Q: How does a binder grip a site where exposed leucine, proline and tryptophan side chains lie among arginines and glutamates? It has to cover greasy surface while accommodating the charges around it. The target is a JAB1/MPN/MOV34 metalloenzyme domain-containing protein from Tistrella.

Its sequence is: MIRAPRVTIRPAAMRAAVDTVEAAYPAEGCGLLLGHARADGIEVTETVASINLAPDPRRAFEIDPALRLRLQRRSREDGTAPVIGLYHGHPDMAAAPSAADLAGAWEAGLIWVIFRVEDGQMIEARCWQLAADGSCFTEGLLRVGEGRPAAYGPPRPVEP

The starting minibinder is: MRPVNDFDAAELHRALRILLQLQAAGAVEEHRDEDGRPYYVAEHPRYTFSYAPKEEDGEPFLAVVIRAADGRKSYIRV

Here is the predicted structure of the unmutated complex.
């Protein structure tokens, strides 16, 4: 049974991702989502733009794998947020996974943020997660806001 | 290490994407050298990967060696 992911993206991270996808229009802008799984959902604390390596960037995206590896190294070495997902823009198309997105998706568990961009302006953002078996995307709930301080849940009652 | 690069940019990107896929699939093996330092190996029909954390002049990087099945090689620092 798959639960819809709850995703909160910090305002500065959202602005950076939106700037990227708007500047790339009419090509697909793309990048990586960095953040953490929390007790109450997923927090995206940073977004990092990627060059789009797809042969036809107006119709597809491909994240730079060297960037992905560099960010994984950074997180391991200094404890900064790991890569938990990706984002990309859909020029003049719905903020939902296309057939090409599904065919190209290979990593289960990643959060996808898809932006609908029209005339160089982002007009809709939605988030999605690939099912563990890779068969489909499940839509999540996307909110822009500050995450809570590192919360570990309410204190447990003292037990005898 | 002496630079070795038999790959053009497009092939390098395809190979590194395969490495990411192997990482996600749990198909990377951790090893230790004679000094106890970790290095990592991943195998695919088209490429063999070996990578390790390194440091030069206080700057950390990931040293990645890629060997194609036909004997071509590439070394990259990430």
């Amino acid at each position: 049974m798959i639960r819809a992911p709850r995703v909160t993206i910090r305002p500065a991270a959202m602005r950076a991702a939106v700037d990227t996808v708007e500047a790339a229009y009419p090509a697909e802008g793309c990048g990586l989502l960095l953040g953490h799984a929390r007790a109450d959902g997923i927090e995206v604390t940073e977004t990092v733009a990627s060059i789009n390596l797809a042969p036809d960037p107006r119709r597809a995206f491909e994240i730079d794998p060297a960037l992905r590896l560099r960010l994984q190294r950074r997180s391991r070495e200094d404890g900064t947020a790991p890569v938990i997902g990706l984002y990309h823009g859909h020029p003049d198309m719905a903020a939902a996974p296309s057939a090409a997105d599904l065919a190209g998706a290979w990593e289960a568990g990643l959060i996808w943020v898809i932006f609908r961009v029209e005339d160089g302006q982002m007009i809709e953002a939605r988030c999605w997660q690939l099912a563990a078996d890779g068969s489909c995307f499940t839509e999540g709930l996307l909110r822009v806001g500050e995450g809570r301080p590192a919360a570990y849940g309410p204190p447990r009652p003292v037990e005898p | 290490m002496r630079p070795v690069n038999d790959f053009d940019a497009a092939e390098l990107h395809r190979a590194l994407r395969i490495l990411l896929q192997l990482q996600a699939a749990g198909a990377v093996e951790e090893h230790r050298d004679e000094d106890g330092r970790p290095y990592y190996v991943a195998e695919h029909p088209r490429y063999t990967f070996s990578y390790a954390p390194k440091e030069e002049d206080g700057e950390p990087f990931l040293a990645v060696v890629i060997r194609a099945a036909d004997g071509r090689k590439s070394y990259i620092r990430v």

A: This binder meets the site with its first helix and parts of its fourth and fifth strands. All structures and changes in binding discussed here come from computation, and none from measurement. Each step makes one or more swaps in the working design, meaning the best binder so far.

Q: What comes of p.Phe61Asp together with p.Leu62Pro?

A: Both original residues, on strand 4, only graze the target's Arg73. The pair is expected to reduce affinity greatly and is dropped. Pro62 rests against Arg73, but the binder's Pro60 loses its backbone hydrogen bond to that arginine. The new proline may distort the strand, though the two swaps cannot be separated.

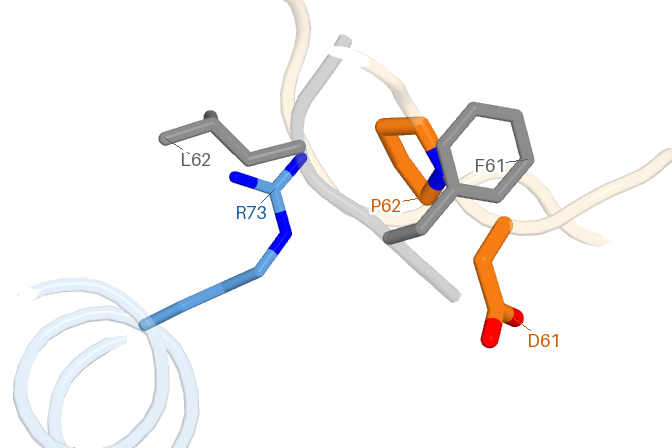
The swaps p.Phe61Asp and p.Leu62Pro beside target Arg73, with old side chains gray, new ones orange and target residues blue. Each close-up shows one of several predicted models, with close polar atoms joined by dashes; a bond that most other predictions lack is treated as absent in the text.

Q: And p.Pro60Lys, on the same strand?

A: Besides its backbone bond to the target's Arg73, Pro60 touches the target's Glu77. The swap is expected to enhance affinity, so Lys60 enters the working design. Both contacts persist. A positive charge near Glu77 plausibly helps, although no salt bridge appears.

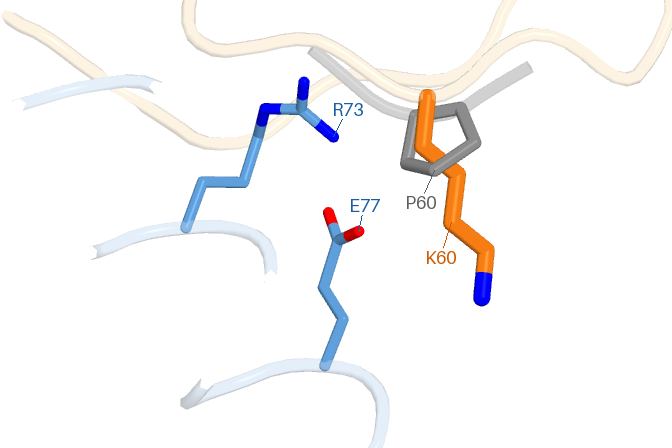
The swap p.Pro60Lys with target Arg73 and Glu77.

Q: What does p.Leu16Met do in helix 1?

A: Leu16 lies against the target's Pro65 and Ala66. The variant is expected to be a much weaker binder, and leucine stays. Methionine reaches the same residues, so the contacts don't explain the loss. Perhaps branched leucine fits this surface better than a longer, more flexible chain.

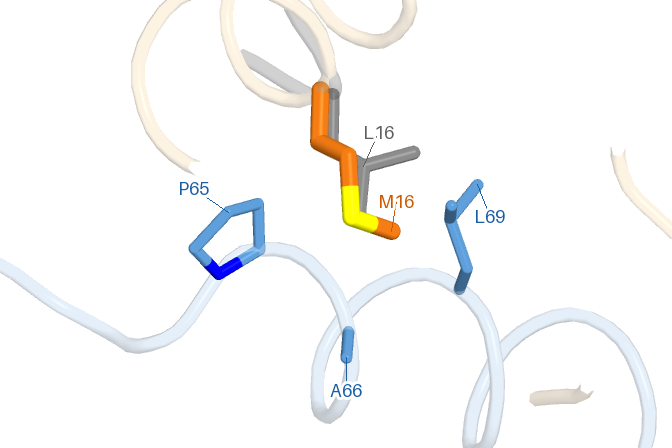
The swap p.Leu16Met with target Pro65, Ala66 and Leu69.

Q: How about p.Val78Leu, on strand 5?

A: Val78 touches the target's Ala66, Leu69 and Arg70, and its backbone hydrogen-bonds to Arg73. The score is about level, so valine remains. Leucine preserves all these contacts, while the binder's Leu16 gains one with the target's Leu69. Either aliphatic side chain seems to suit the patch.

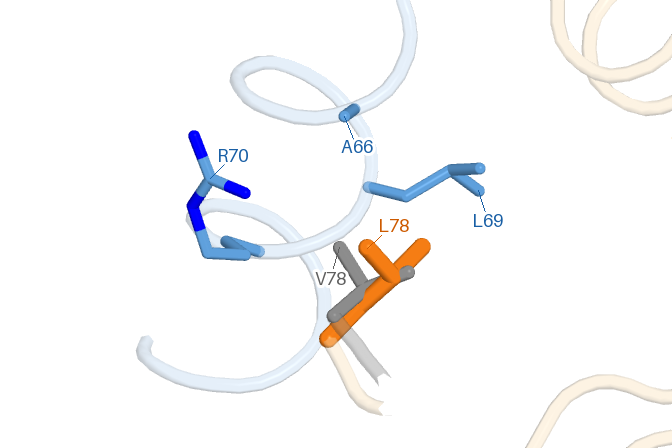
The swap p.Val78Leu with target Ala66, Leu69 and Arg70.

Q: And p.Val78Asp?

A: This replaces the same valine, with its nonpolar contacts and backbone bond. It is far inferior by the score and is discarded. Asp78 still touches the target's Ala66 and forms a salt bridge with Arg70, but loses Leu69 and the bond to Arg73. The new ion pair apparently cannot repay those losses.

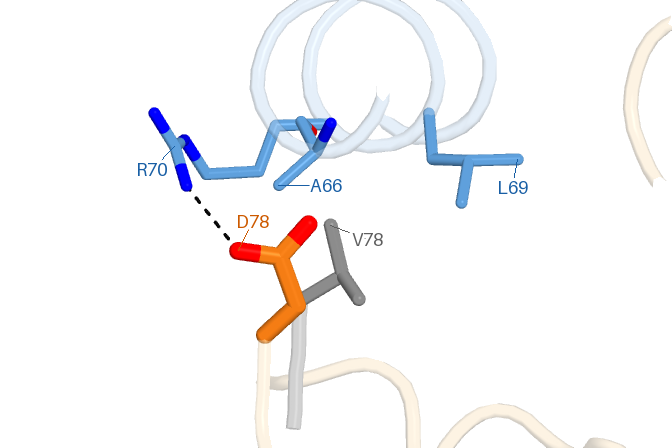
The swap p.Val78Asp with target Ala66, Leu69 and Arg70.

Q: What if p.Arg17Lys is combined with p.Val78Leu?

A: Arg17, in helix 1, forms a salt bridge with the target's Glu62, and Val78 sits as before. Together the swaps are expected to give a stronger binder, and both are carried forward. Lys17 keeps the bridge and also lies against Glu62. Leu78 retains the target's Ala66, Leu69 and Arg73 but not Arg70, and the binder's Leu16 again reaches Leu69. Since Leu78 alone makes little difference, the gain may come from the lysine or from the combination.

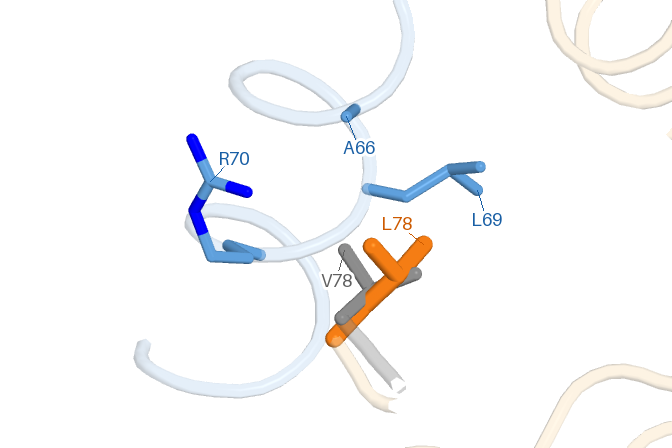
The swap p.Val78Leu, one of this pair, with target Ala66, Leu69 and Arg70.

Q: How does p.His13Tyr fare alongside p.Gln21Leu?

A: In helix 1, His13 meets the target's Leu53 and Pro65, and Gln21 meets its Trp106. This step is expected to reduce affinity and is not kept. The new side chains have the same partners as the old, which leaves the cause, and the swap responsible, unclear.

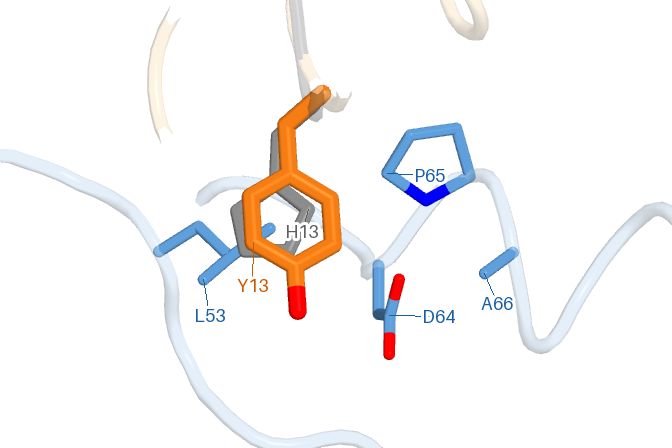
The swap p.His13Tyr with target Leu53, Asp64, Pro65 and Ala66.

Q: What about p.His13Arg with p.Lys60Glu?

A: His13 spans the target's Leu53 and Pro65, while Lys60 engages its Arg73 and Glu77. By the score the variant is inferior, so neither swap stays. Arg13 loses Pro65, and the binder's Lys17 sits less snugly against the target's Glu62. Glu60 keeps the backbone bond but brings a negative charge close to Glu77. Lost packing and repulsion could each contribute.

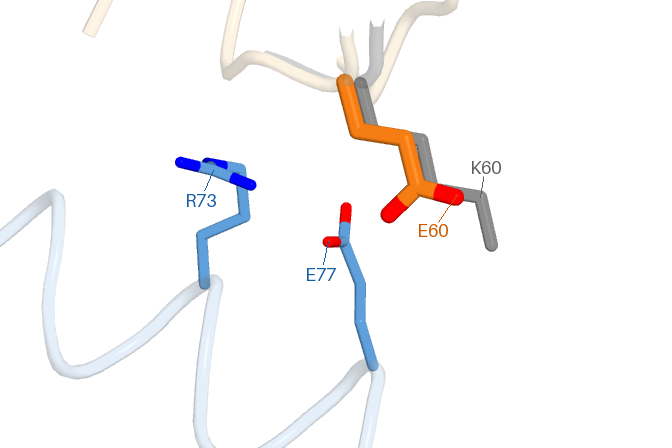
The swap p.Lys60Glu with target Arg73 and Glu77.

Q: And p.Gln23His with p.Lys60Asn?

A: Gln23, in helix 1, hydrogen-bonds to the target's Gln72, and Lys60 still holds its Arg73 and Glu77. A much weaker binder is expected, and the working design stands. His23 finds no lasting partner, and Asn60 only brushes Arg73 and Glu77. Losing polar anchors at both places is a likely cause, with each one's share unknown.

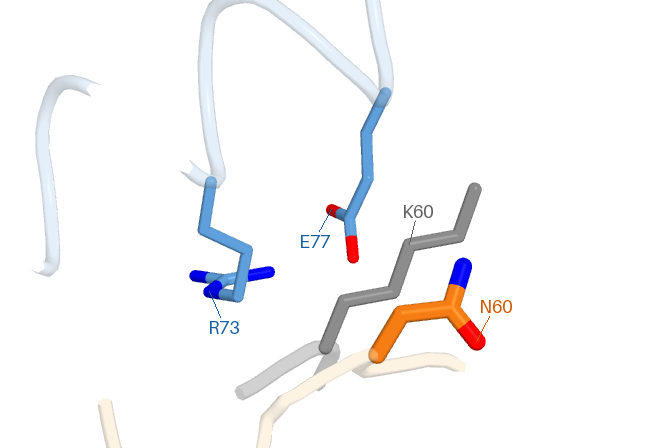
The swap p.Lys60Asn with target Arg73 and Glu77.

Q: What happens with p.Glu55Val?

A: Glu55, on strand 3, has no consistent contact with the target. Predicted affinity is essentially unchanged, and glutamate stays. Valine makes no lasting contact either, which probably explains why removing the charge matters so little.

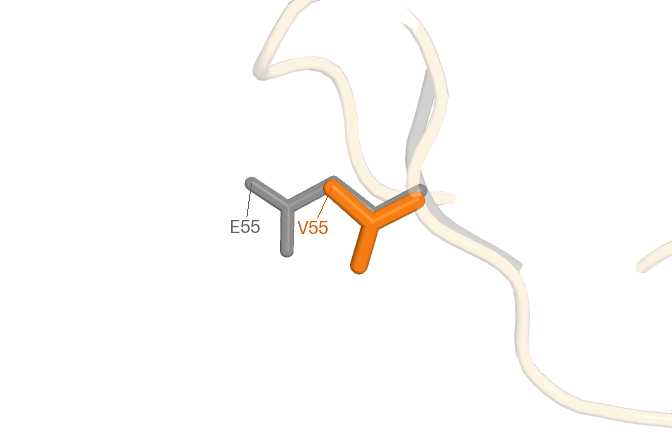
The swap p.Glu55Val, with no target residue near enough to draw.

Q: What does p.His13Phe do by itself?

A: The histidine rests on the target's Leu53 and Pro65. Replacing it is expected to reduce affinity, so it remains. Phenylalanine touches both, and the binder's Leu78 even picks up the target's Arg70, so the contacts offer no explanation. Histidine's smaller, polar ring may fit better, consistent with the paired steps containing tyrosine and arginine.

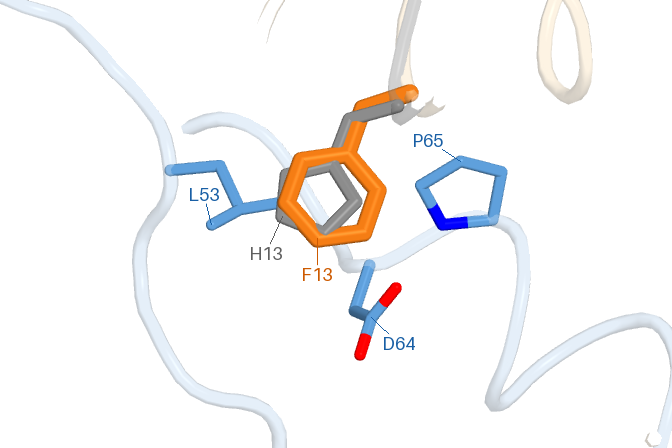
The swap p.His13Phe with target Leu53, Asp64 and Pro65.

Q: How does p.Pro53Asp turn out?

A: The binder's Pro53, on strand 3, makes no stable contact with the target. The variant is superior by the score and becomes the working design. Asp53 forms a salt bridge with the target's Arg76, and the binder's Leu62 now meets the target's Leu69. Pairing with this arginine probably extends the interface, and removing proline may also let the strands settle.

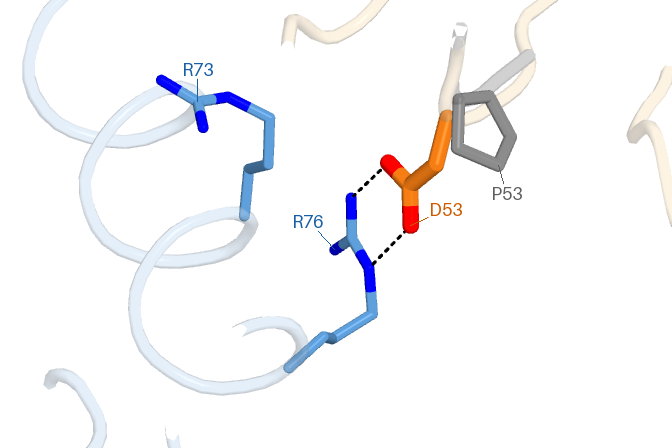
The swap p.Pro53Asp with target Arg73 and Arg76.

Q: From there, what of p.Asp53Tyr?

A: Asp53 has that salt bridge to the target's Arg76. The two designs are about equal by the score, so aspartate is retained. Tyr53 hydrogen-bonds to the target's Gln72 and lies against Arg73 and Arg76. These contacts seem to compensate for the missing ion pair.

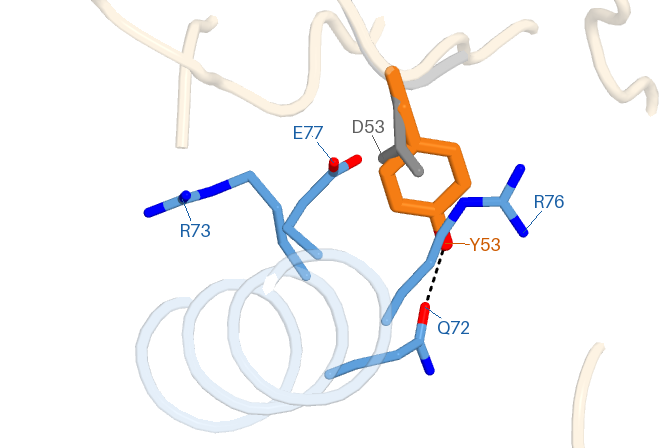
The swap p.Asp53Tyr with target Gln72, Arg73, Arg76 and Glu77.

Q: And p.Asp53Asn?

A: Again the starting point is aspartate paired with the target's Arg76. The result is expected to be a weaker binder and is set aside. Asn53 only skims Arg73 and Arg76. It has aspartate's size without its charge, and lacks tyrosine's broad ring, suggesting that this position needs some firm way of engaging the arginine.

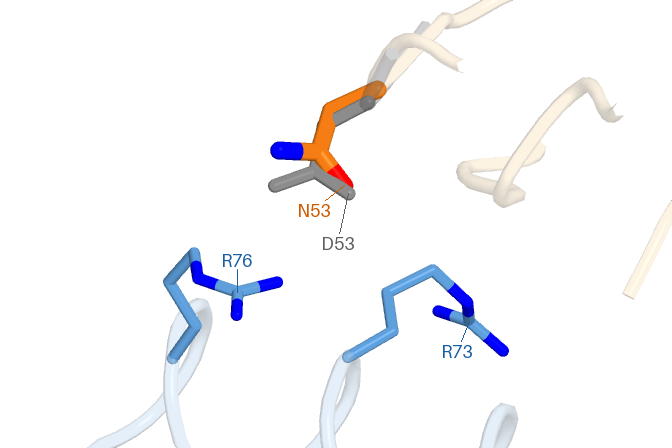
The swap p.Asp53Asn with target Arg73 and Arg76.

Q: Back in helix 1, what follows from p.Leu16Lys?

A: Leu16 now covers the target's Pro65, Ala66 and Leu69. The variant is far inferior by the score and is rejected. It cannot be placed reliably on the target, so its contacts are unknown. Burying a charge against this nonpolar patch would probably be costly, and methionine's result suggests that shape matters too.

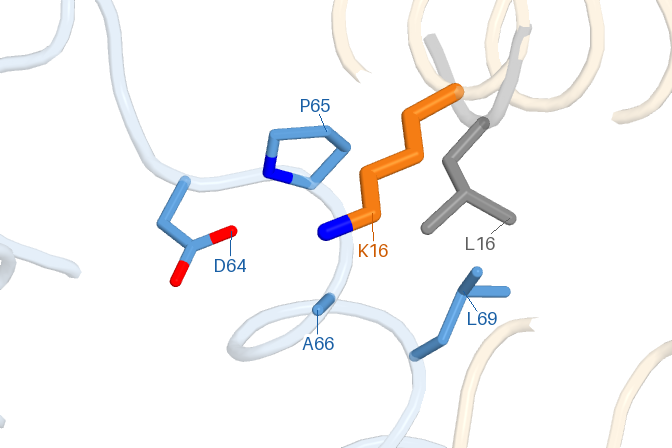
The swap p.Leu16Lys, laid onto the earlier design's pose, with target Asp64, Pro65, Ala66 and Leu69.

Q: What does the reversal p.Lys17Arg show?

A: Lys17 lies against the target's Glu62 and pairs with its charge. Expected affinity hardly moves, and lysine stays. Arg17 makes only glancing contact with the target's Glu62, Pro65, Gly104 and Trp106, so a firm bridge seems dispensable in this design. The earlier joint gain therefore cannot safely be credited to lysine alone.

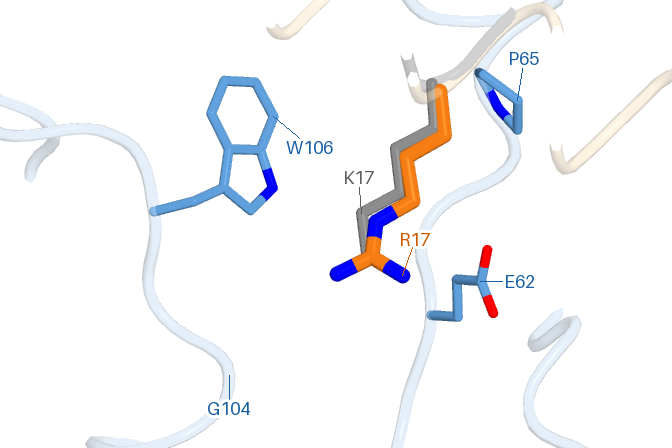
The swap p.Lys17Arg with target Glu62, Pro65, Gly104 and Trp106.

Q: How about p.Ile76Ala?

A: The binder's Ile76, on strand 5, has no regular partner on the target. The score is much the same, and the swap is not adopted. Alanine has no partner either, though the binder's Lys17 gains contact with the target's Pro65. This side chain appears to contribute little to the interface.

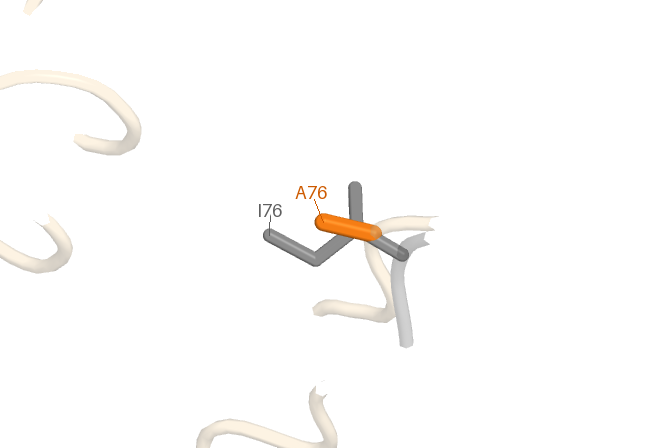
The swap p.Ile76Ala, with no target residue within drawing range.

Q: What comes of p.Leu20Met with p.Phe61Val?

A: Leu20, in helix 1, nestles among the target's Pro65, Arg68, Leu69 and Trp106, while Phe61 grazes its Arg73. The pair is expected to reduce affinity and is dropped. Both new residues keep those partners, but other contacts shift. The binder's Leu19 loses the target's Leu69, and its Gln23 loses the bond to the target's Gln72. Binder Ala24 gains target Trp106, while binder Asp53 comes near the like-charged target Glu77. Methionine may nudge the helix out of place, although valine could play a part.

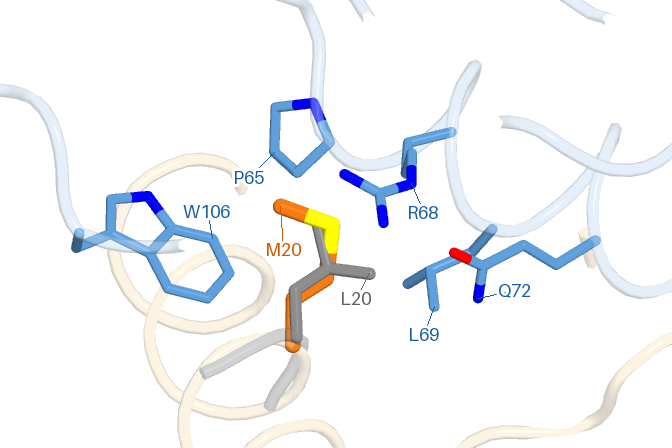
The swap p.Leu20Met with target Pro65, Arg68, Leu69, Gln72 and Trp106.

Q: And p.Phe61Tyr?

A: Phe61 has only that faint contact with the target's Arg73. The variant is expected to bind about equally well, so phenylalanine stays. Tyrosine's contact is just as faint, and its hydroxyl apparently finds nothing useful to do.

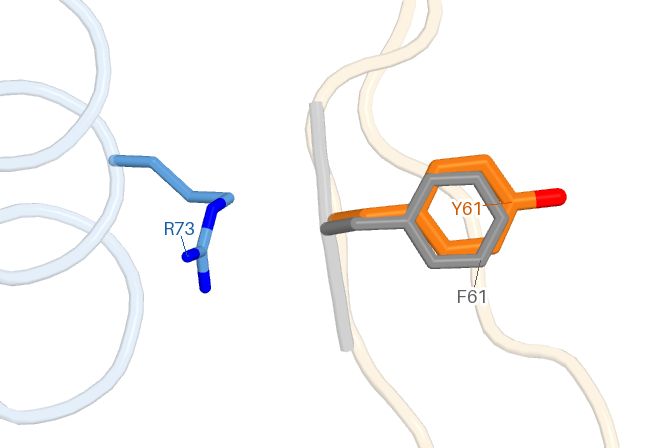
The swap p.Phe61Tyr with target Arg73.

Q: Which design comes out best overall?

A: It is the working design carrying p.Arg17Lys, p.Pro53Asp, p.Pro60Lys and p.Val78Leu. It is expected to be a much stronger binder than the starting design, and its interface is predicted with confidence.

Its sequence is: MRPVNDFDAAELHRALKILLQLQAAGAVEEHRDEDGRPYYVAEHPRYTFSYADKEEDGEKFLAVVIRAADGRKSYIRL

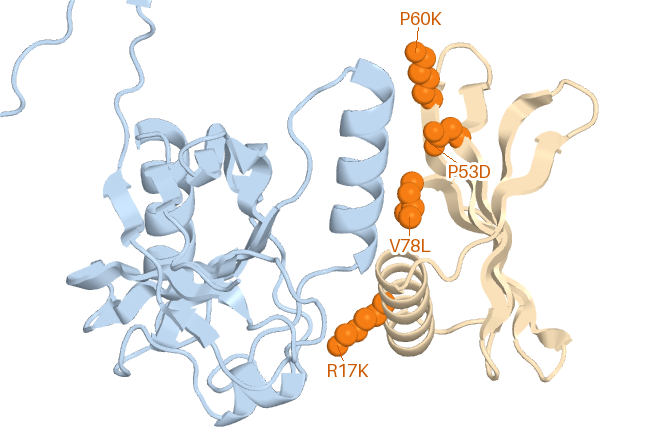
The whole final complex, with the target pale blue, the binder pale orange and the side chains that differ from the start as orange spheres.

Q: So what does this target want from a binder?

A: The predictions favor a closely fitted nonpolar center. The binder's Leu16, Leu19, Leu20, Leu62 and Leu78 gather around the target's Leu69, with some extending to its Pro65, Ala66 or Trp106. Leucine is strongly preferred to methionine or lysine at binder position 16, whereas 78 accepts valine or leucine. Support for leucine at 20 rests on its contacts and a paired swap.

Around that center, they favor side chains matched to the target's polar rim. Binder position 53 does well with aspartate or tyrosine against target Arg76. Position 60 favors lysine beside target Glu77, and 17 takes lysine or arginine near target Glu62. Histidine is the best residue tried at 13, and Gln23, bonded to target Gln72, seems worth keeping, though it is never changed alone. The backbone bonds from binder positions 60 and 78 to target Arg73 also look important, since the variants seen to lose either fare far worse.

The predictions disfavor charge on the nonpolar patch, even where it buys a salt bridge, as well as asparagine at 53 and a larger ring at 13. Less certainly, they disfavor an acid at 60 and proline at 62. The swaps tried at binder positions 55 and 76, and tyrosine at 61, lie off the interface or at its margin and offer no predicted gain.